# Designing an antibody Fv against a YheU family protein

The target, a YheU family protein from Endozoicomonas: MIIPYQELEKETLNNLIADFVSREGTDNGFDQDQESRIQQVMGLLKSGEVSIVFDPETGSVNIIPAKEAQQFESMIHHS

The starting Fv, numbered sequentially along its heavy (H:) and light (L:) chains: VH: EVQLLESGPGLVKPSQTLSLTCTVSGGSVNSRNSFWSWIRQHPGKGLEWIGYIIQADIIIYNPSLKSRVAMSVDTSKNQFSLTLSSVTAADTAVYYCARQERKKTGLDIWGQGTLVTVSS VL: DIQMTQSPSSLSASVGDRVTIACRASQSIYSGLNWYQQKPGKAPKLLIYAASRLESGVPSRFSGSGSGTDFTLTISSVRPEDFATYFCQQDYIARPTFGQGTKVDIK

Co-folded model of the target and the binder:
Amino acid sequence: MIIPYQELEKETLNNLIADFVSREGTDNGFDQDQESRIQQVMGLLKSGEVSIVFDPETGSVNIIPAKEAQQFESMIHHS
Amino acid sequence: EVQLLESGPGLVKPSQTLSLTCTVSGGSVNSRNSFWSWIRQHPGKGLEWIGYIIQADIIIYNPSLKSRVAMSVDTSKNQFSLTLSSVTAADTAVYYCARQERKKTGLDIWGQGTLVTVSS
Amino acid sequence: DIQMTQSPSSLSASVGDRVTIACRASQSIYSGLNWYQQKPGKAPKLLIYAASRLESGVPSRFSGSGSGTDFTLTISSVRPEDFATYFCQQDYIARPTFGQGTKVDIK
């Protein structure tokens, strides 16, 4: 299920992006690197390159490429 | 077996706030496996989605109601709730709470519904 | 918003008839479509999810088909308990919308 980022409260959206960046972040950099990554993801959301989705497999909200989000049933990812 | 039951006043005066509660039994309102939802059905107009609660903390409202609606979760009572402010006769409807299970789509469990009439 | 349009708005059928109900989305929703049955004074009941998947406990005479914008609910042989109103609903995005309903009456 695609979650329309425009309908989320600003704080909720920022928290979701921050959590995603923390999970995808490795080492390197400080607050500026994380803030820069948050703004990059926000830009990708606005351009439509990524989408916020609910992932039934993990029972969590994820940010994935928009092409993958288009197939509601195939949002289940195996690792 | 998860079951849902709506509760609240059946009659609300215009300009007041409508308040409804859904009691969850046989499961947890704080479950990460469930979406919780409010839906209403107007006489003769069909079904209108009001909002989702995802993972007990992500809330999405119908844009047409967003300025008047609030939804919340009370984990201590195993309930989730709806308030709709500044009601008019157009808000007269049967109000349902419902669940979607994370492993599939669709609203697979519904409460019995409660009629709310907005009248002087 | 994604608009869902059902046709017909109502139909009459005899027991044993094949019934077909159409649902059209205003944009592609892929397979993000559900079907519900509602009887008077009752809550909707989920029949079909993800366009074609049968919900547990639903009789196999019900089936769903379609993808993209055009979807169909079929009752292969209508039973007396199937006279009800049927709704399609998209949940491709977390802002679901419902069709206006199709009333299936006894002829």
């Amino acid at each position: 299920m695609i979650i329309p980022y425009q309908e989320l409260e600003k704080e909720t959206l920022n928290n979701l992006i921050a959590d995603f960046v923390s999970r995808e972040g490795t080492d390197n950099g400080f607050d500026q690197d994380q803030e820069s990554r948050i703004q990059q993801v926000m830009g990708l959301l606005k351009s439509g390159e990524v989408s916020i989705v609910f992932d039934p497999e993990t029972g969590s909200v994820n940010i994935i490429p928009a092409k993958e989000a288009q197939q509601f049933e195939s949002m289940i990812h195996h690792s | 077996e998860v079951q849902l039951l709506e509760s609240g006043p059946g009659l609300v005066k215009p300009s007041q706030t409508l308040s409804l509660t859904c009691t969850v039994s046989g499961g947890s309102v704080n479950s990460r496996n469930s979406f919780w939802s409010w839906i209403r059905q107007h006489p003769g107009k069909g079904l209108e989605w009001i909002g989702y609660i995802i993972q007990a903390d992500i809330i999405i409202y119908n844009p047409s109601l967003k300025s008047r609606v609030a939804m919340s979760v009370d984990t201590s009572k195993n309930q989730f709730s709806l308030t709709l402010s500044s009601v008019t006769a157009a808000d007269t409807a049967v109000y349902y709470c419902a669940r979607q299970e994370r492993k599939k789509t669709g609203l697979d469990i519904w409460g019995q519904g409660t009629l709310v009439t907005v009248s002087s | 918003d994604i608009q869902m349009t059902q046709s017909p708005s109502s139909l009459s059928a005899s027991v044993g008839d094949r019934v077909t109900i159409a649902c059209r989305a205003s944009q592609s929703i892929y397979s993000g479509l559900n079907w519900y049955q509602q009887k008077p004074g009752k809550a909707p009941k989920l029949l079909i999810y993800a366009a074609s998947r049968l919900e547990s406990g639903v009789p196999s005479r019900f089936s769903g088909s379609g993808s993209g914008t055009d979807f169909t609910l079929t009752i292969s042989s209508v039973r007396p308990e199937d006279f009800a109103t049927y709704f399609c609903q998209q949940d491709y995005i977390a802002r679901p919308t419902f069709g206006q309903g199709t009333k299936v009456d006894i002829k």

All structures and binding effects here are computed, not measured.

## CDR-H2 and the light-chain contacts

Problem: Is the H:I54T mutant predicted to bind more strongly?

Solution: No, it appears to bind far more weakly. H:I54 only grazes target I3 and F54, yet threonine leaves no reliable pose. A smaller, polar side chain probably suits this hydrophobic patch poorly.

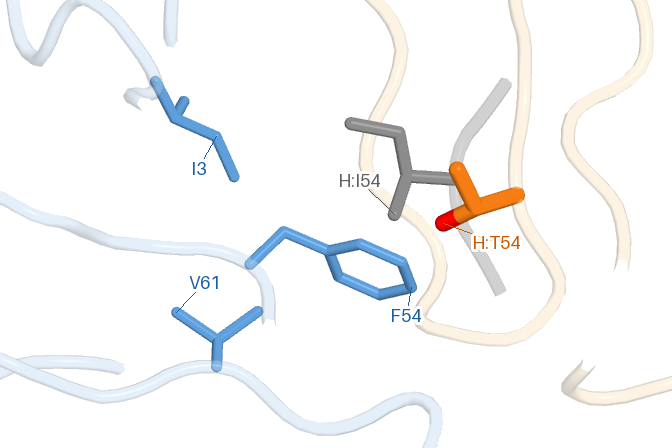
H:I54T near target I3, F54 and V61, with the old side chain gray, the new one orange and target residues blue. Each close-up shows one of several predicted models, with close polar atoms joined by dashes; the description keeps to bonds found in a majority of the models.

Problem: Can H:Q55L+L:Y30H+L:Y92D out-bind the baseline, still the starting design?

Solution: No, it is predicted to fall short, and its pose is uncertain. Leucine cannot make H:Q55's hydrogen bond to the target G59 backbone. The replaced tyrosines both lay against target Q70, and L:Y92 also against I2. Any of these changes could be responsible.

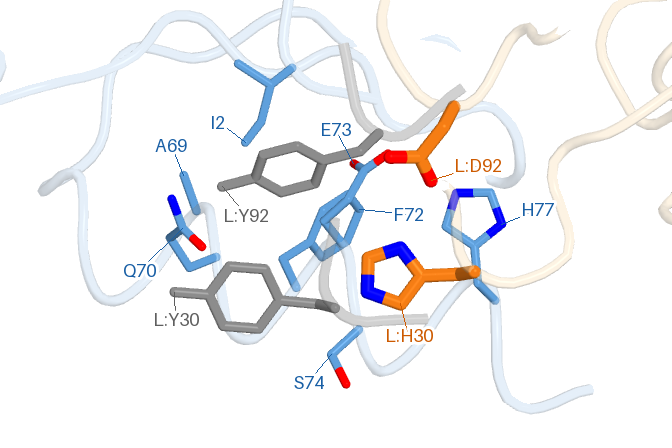
L:Y92D and L:Y30H near target I2, Q70 and E73.

Problem: Estimate whether H:Q55Y+L:R95N improves, impairs or maintains binding.

Solution: It likely impairs predicted binding, with no dependable pose. Tyrosine may be too bulky beside target F54 and G59, and neutral asparagine cannot keep L:R95's salt bridge to target E7. The effects cannot be separated.

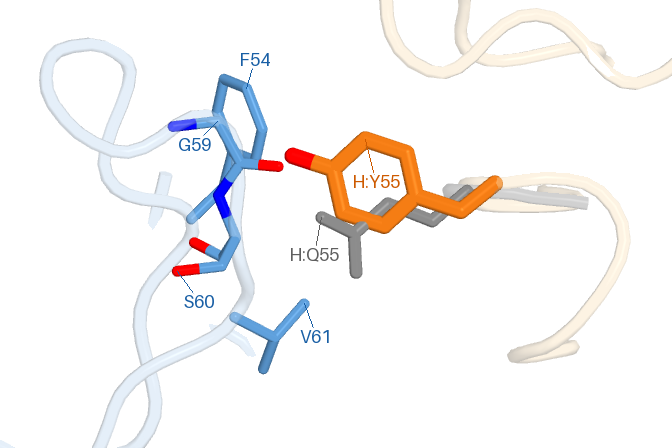
H:Q55Y near target F54, G59 and V61.

Problem: Should L:Y30V go into affinity maturation?

Solution: It is optional; predicted binding seems unaffected. Tyrosine's hydrogen bond and packing with target Q70 give way to valine resting on S74, suggesting the ring is dispensable. The baseline stays.

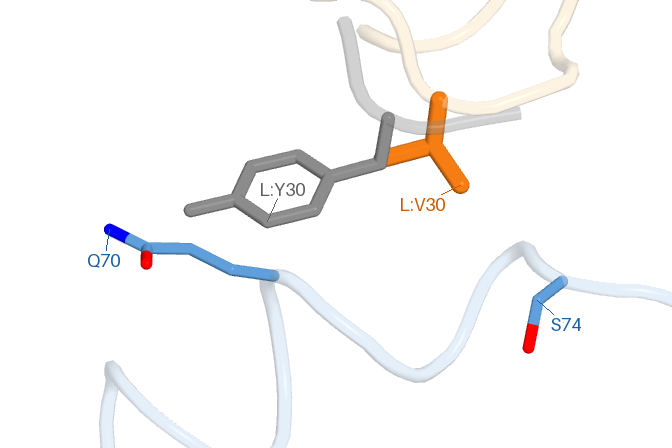
L:Y30V near target Q70 and S74.

## CDR-H3 and the interface rim

Problem: Should H:D57E+H:I59L+H:T105I+L:Y30G be avoided?

Solution: No, it boosts predicted binding and becomes the baseline. H:I105 brushes target P56 and I76, where threonine had no steady contact. H:L59 skims target E7 and L8, L:G30 trades Q70 for a light touch on S74, and H:E57 stays free. Elsewhere, H:K66 gains a salt bridge to target E7 and H:I60 meets P4. No single mutation can take the credit.

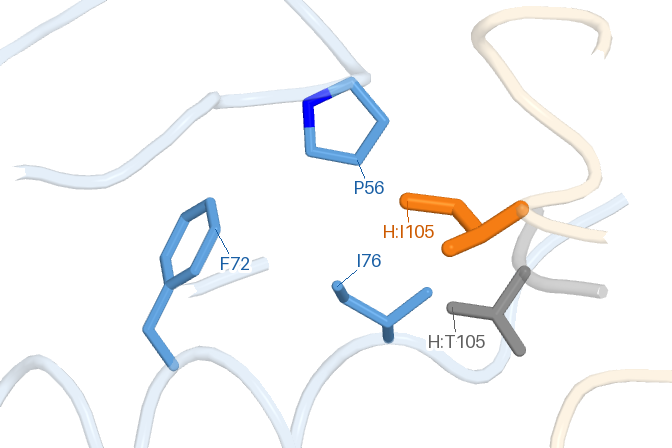
H:T105I near target P56, F72 and I76.

Problem: Does H:E101H+L:R53S make the association less stable?

Solution: No, predicted stability is about the same, so the baseline stays. Neither residue at H:101 holds the target. Losing L:R53's hydrogen bond to the target H77 backbone, and H:R102's packing on P56, has no evident net cost.

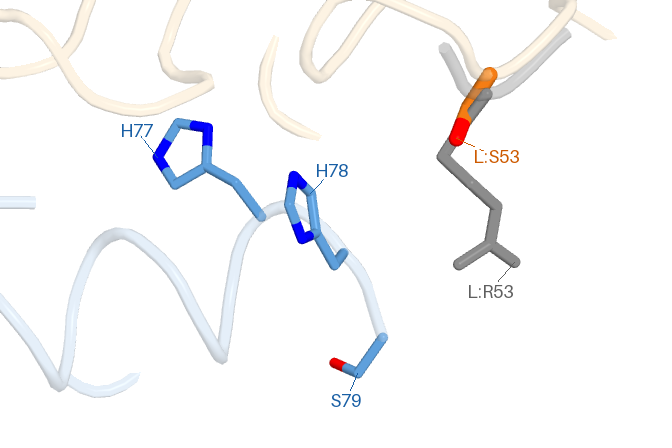
L:R53S near target H77, H78 and S79.

Problem: Is H:Q55Y+L:G32N+L:R53L predicted to bind more strongly?

Solution: No, it appears weaker, and the model cannot place it reliably. L:G32 had no steady contact, and L:R53's bond to target H77 already looked expendable. Suspicion falls again on tyrosine at H:55 beside target G59, though it is never tested alone.

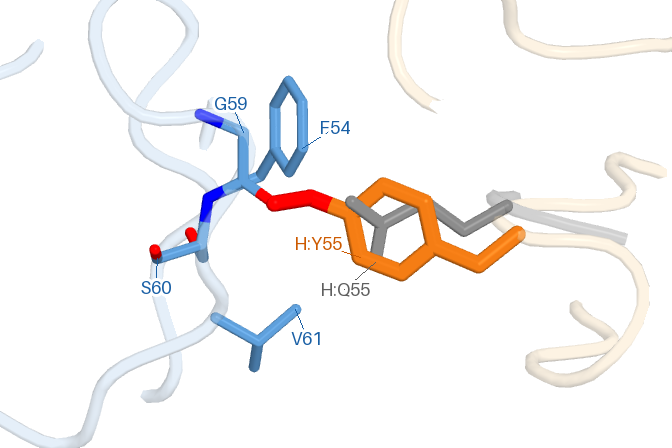
H:Q55Y near target F54, G59 and S60.

Problem: Can H:F35Y+H:Y61F+L:Y49F+L:Y92D out-bind the baseline?

Solution: No, it is predicted to fall far short, with an unresolved pose. H:Y61 only grazed target E7, and L:Y49 had no steady partner. Likelier culprits are the hydroxyl added where H:F35 meets target M1 and F54, and the acid replacing L:Y92, which lay against target I2 and acidic E73.

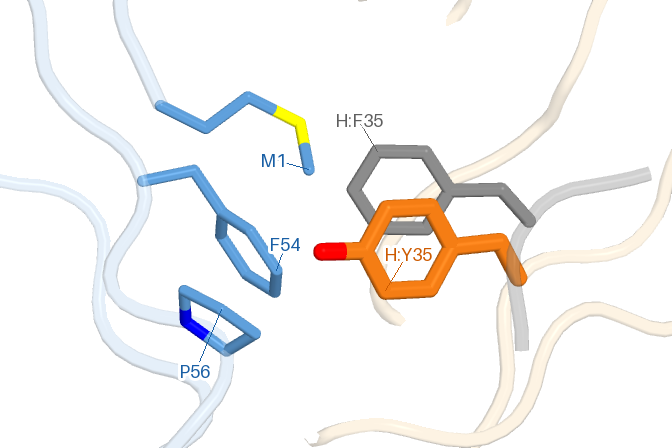
H:F35Y near target M1, F54 and P56.

Problem: Estimate whether L:Y49Q improves, impairs or maintains binding.

Solution: It likely impairs predicted binding. Neither side chain at this framework position holds the target, and the mutant even gains contacts, from H:I54 to target F54 and L:S31 to H77. The contacts do not explain the decline.

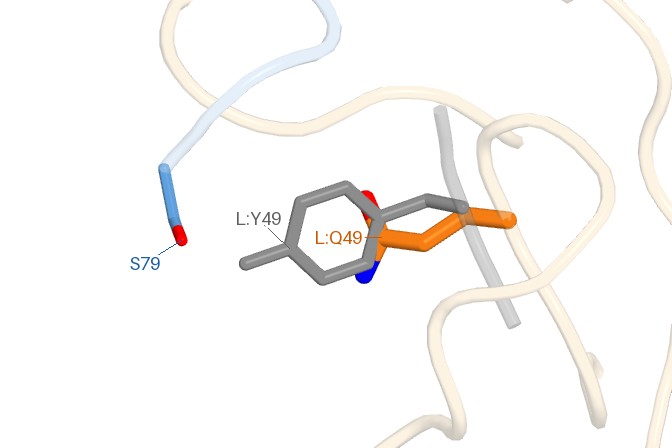
L:Y49Q near target S79.

## Around the target's N-terminus and E73

Problem: Should H:L59E+H:Q100R+L:D91N go into affinity maturation?

Solution: No, it seems to undermine predicted binding severely, leaving no trustworthy pose. H:L59 skimmed target E7 and L8, while H:Q100 and L:D91 brushed M1. Glutamate might repel E7, and arginine might crowd M1.

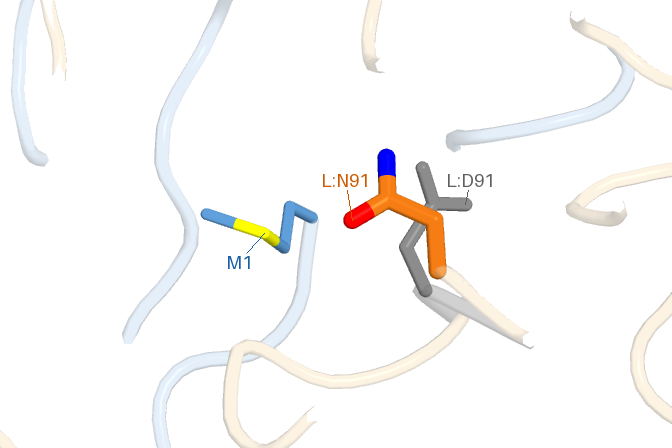
L:D91N near target M1.

Problem: Should H:F35L be avoided?

Solution: Not necessarily; it is predicted to be neutral, and the baseline stays. Leucine still packs against target M1 and F54, so a nonpolar side chain seems sufficient. Neighbors reshuffle: H:I54 gains contact with target F54 as H:Q55 and H:R102 lose it.

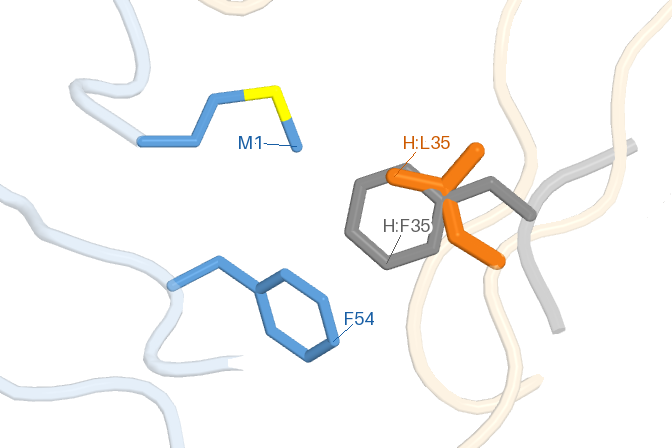
H:F35L near target M1 and F54.

Problem: Does L:G32Y+L:A94S make the association less stable?

Solution: Yes, it is predicted to be far less stable, and the pose is unclear. L:A94 nestled against target M1 and I3 while pairing backbones with I2. Serine's hydroxyl may disturb that nonpolar fit, or a ring may not fit where L:G32 made no steady contact.

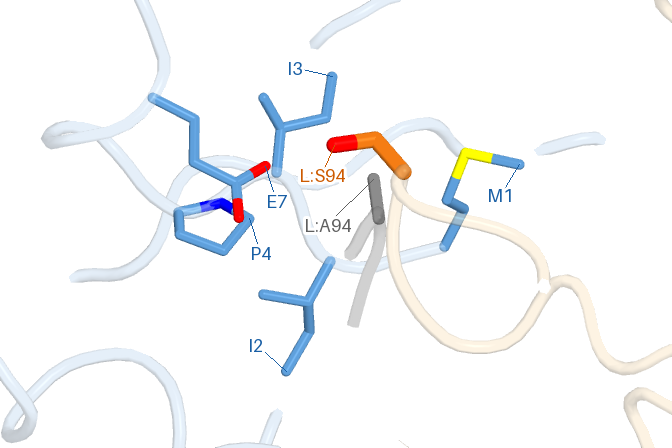
L:A94S near target M1, I2 and I3.

Problem: Is H:F35W+L:Y92N+L:A94V predicted to bind more strongly?

Solution: No, it appears far weaker, with no credible pose. Tryptophan adds bulk at target M1 and F54, and both light-chain positions pair backbones with I2. Losing L:Y92's ring or branching L:A94 could upset that pairing.

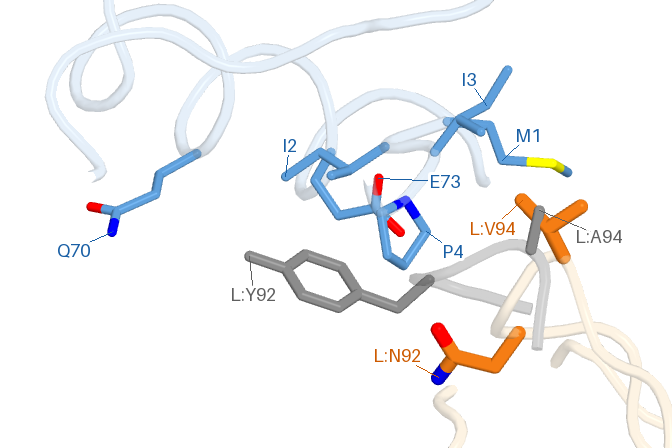
L:A94V and L:Y92N near target M1, I2, I3 and E73.

Problem: Can L:G32K+L:R95P out-bind the baseline?

Solution: Yes, it is predicted to, and it becomes the baseline. Lysine packs against target E73 and forms a salt bridge that glycine could not. Proline gives up L:R95's bridge to target E7, while H:F35 shifts from M1 toward P56 and G59. The new charge pair plausibly helps, but neither mutation is isolated.

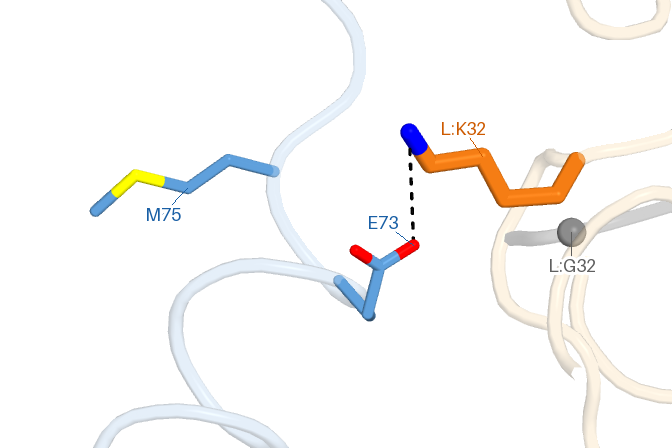
L:G32K near target E73 and M75.

Problem: Estimate whether H:F35W+L:K32R+L:P95Y improves, impairs or maintains binding.

Solution: It likely impairs predicted binding. Arginine keeps the bridge to target E73 and adds M1 and H77, while L:Y95 loses proline's slight touch on E7. Tryptophan keeps target F54 but trades P56 and G59 for M1. Its bulk may displace CDR-H2, since H:I54 loses target F54 and V61, and H:I58 loses V61.

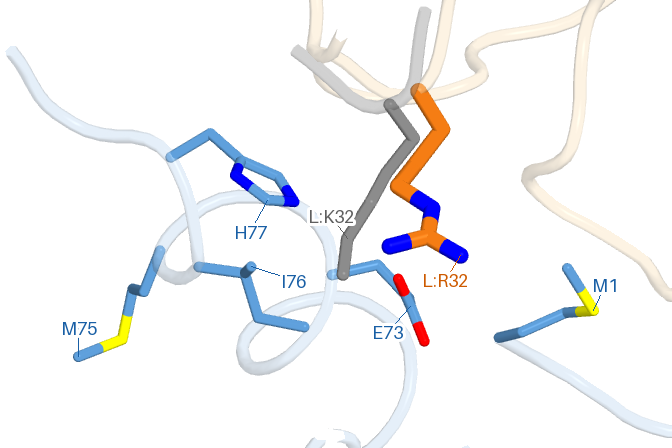
L:K32R near target M1, E73 and H77.

## CDR-L2, CDR-H2 and the CDR3 loops

Problem: Should L:R53S go into affinity maturation?

Solution: It is optional; predicted binding seems unaffected, and arginine stays. L:R53 now only brushes target H77 and S79, and serine has no steady contact. The target's tail seems to offer little here.

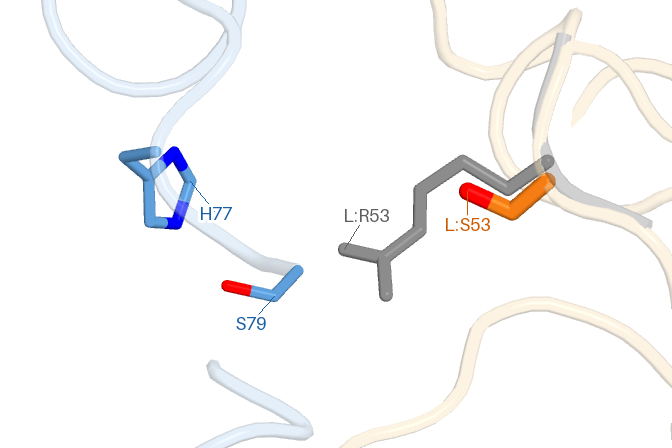
L:R53S near target H77 and S79.

Problem: Should H:Q55N+H:I60V+L:D91Y be avoided?

Solution: No, it boosts predicted binding and becomes the baseline. The shorter amide keeps the hydrogen bond to target G59, and valine keeps I3 and E7 but releases L8. L:Y91 still grazes target M1 and removes an acid near E73, perhaps easing repulsion. H:R102 gains packing on target F54 and moves its backbone bond from E57 to P56. Individual contributions remain unknown.

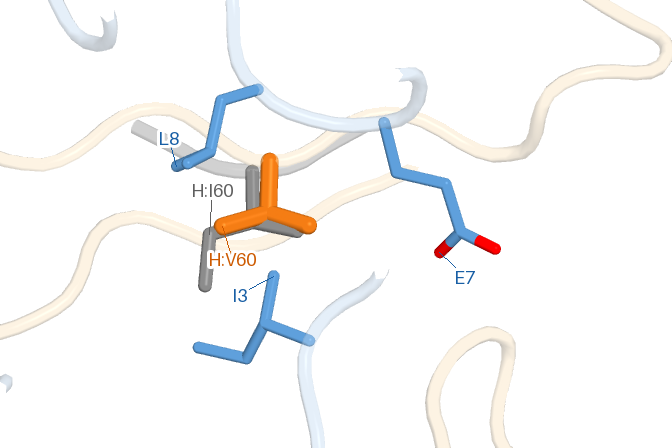
H:I60V near target I3, E7 and L8.

Problem: Does H:Q100V make the association less stable?

Solution: No, it is predicted to become more stable, and valine is kept. Neither residue contacts the target steadily, and H:F35 loses M1, so contacts do not explain the gain. Valine might support the shape of CDR-H3.

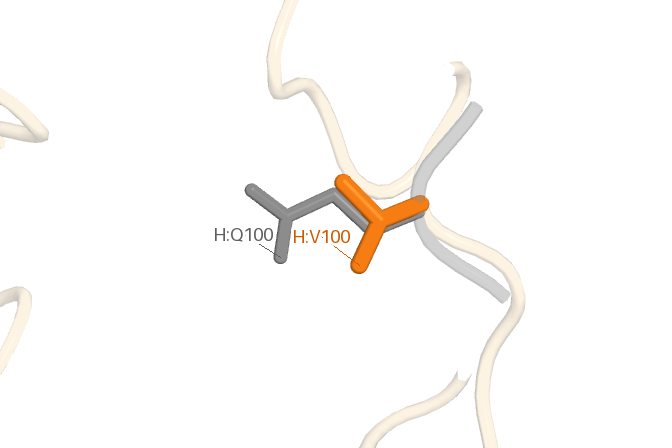
H:Q100V, with no target residue close enough to be drawn.

## What the target wants

The best design combines H:Q55N+H:D57E+H:I59L+H:I60V+H:Q100V+H:T105I with L:Y30G+L:G32K+L:D91Y+L:R95P. It has a confidently modelled interface and is predicted to bind far better than the start.

Its sequence: VH: EVQLLESGPGLVKPSQTLSLTCTVSGGSVNSRNSFWSWIRQHPGKGLEWIGYIINAEILVYNPSLKSRVAMSVDTSKNQFSLTLSSVTAADTAVYYCARVERKKIGLDIWGQGTLVTVSS VL: DIQMTQSPSSLSASVGDRVTIACRASQSIGSKLNWYQQKPGKAPKLLIYAASRLESGVPSRFSGSGSGTDFTLTISSVRPEDFATYFCQQYYIAPPTFGQGTKVDIK

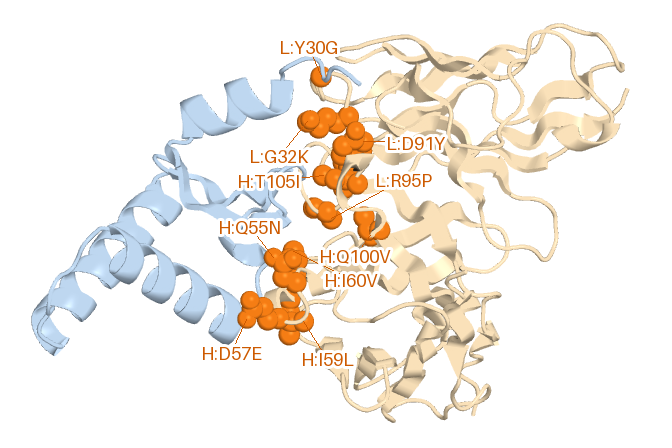
The final complex, with the target pale blue, the binder pale orange and side chains that differ from the start as orange spheres.

The predictions favor nonpolar cover for target M1, I3, F54, P56 and V61, supplied by H:F35, H:Y52, H:I54, H:I58, H:V60 and H:I105. Leucine also serves at H:35, and valine is preferred to glutamine at H:100.

They also favor hydrogen bonds to the target's backbone. L:Y92 and a small L:A94 pair with I2, H:L59 and H:Y61 with E9 and E7, a short amide at H:55 reaches G59, and H:R102 reaches P56. Lysine at L:32 complements target E73, whereas L:30 and L:53 look tolerant of small side chains.

The clearest changes to avoid are H:I54T and L:Y49Q, each predicted to weaken binding on its own. Tested only in combinations, and so less certain, are larger rings at H:35, leucine or tyrosine at H:55, acids at H:59 or L:92, arginine at H:100, and anything larger than alanine at L:94.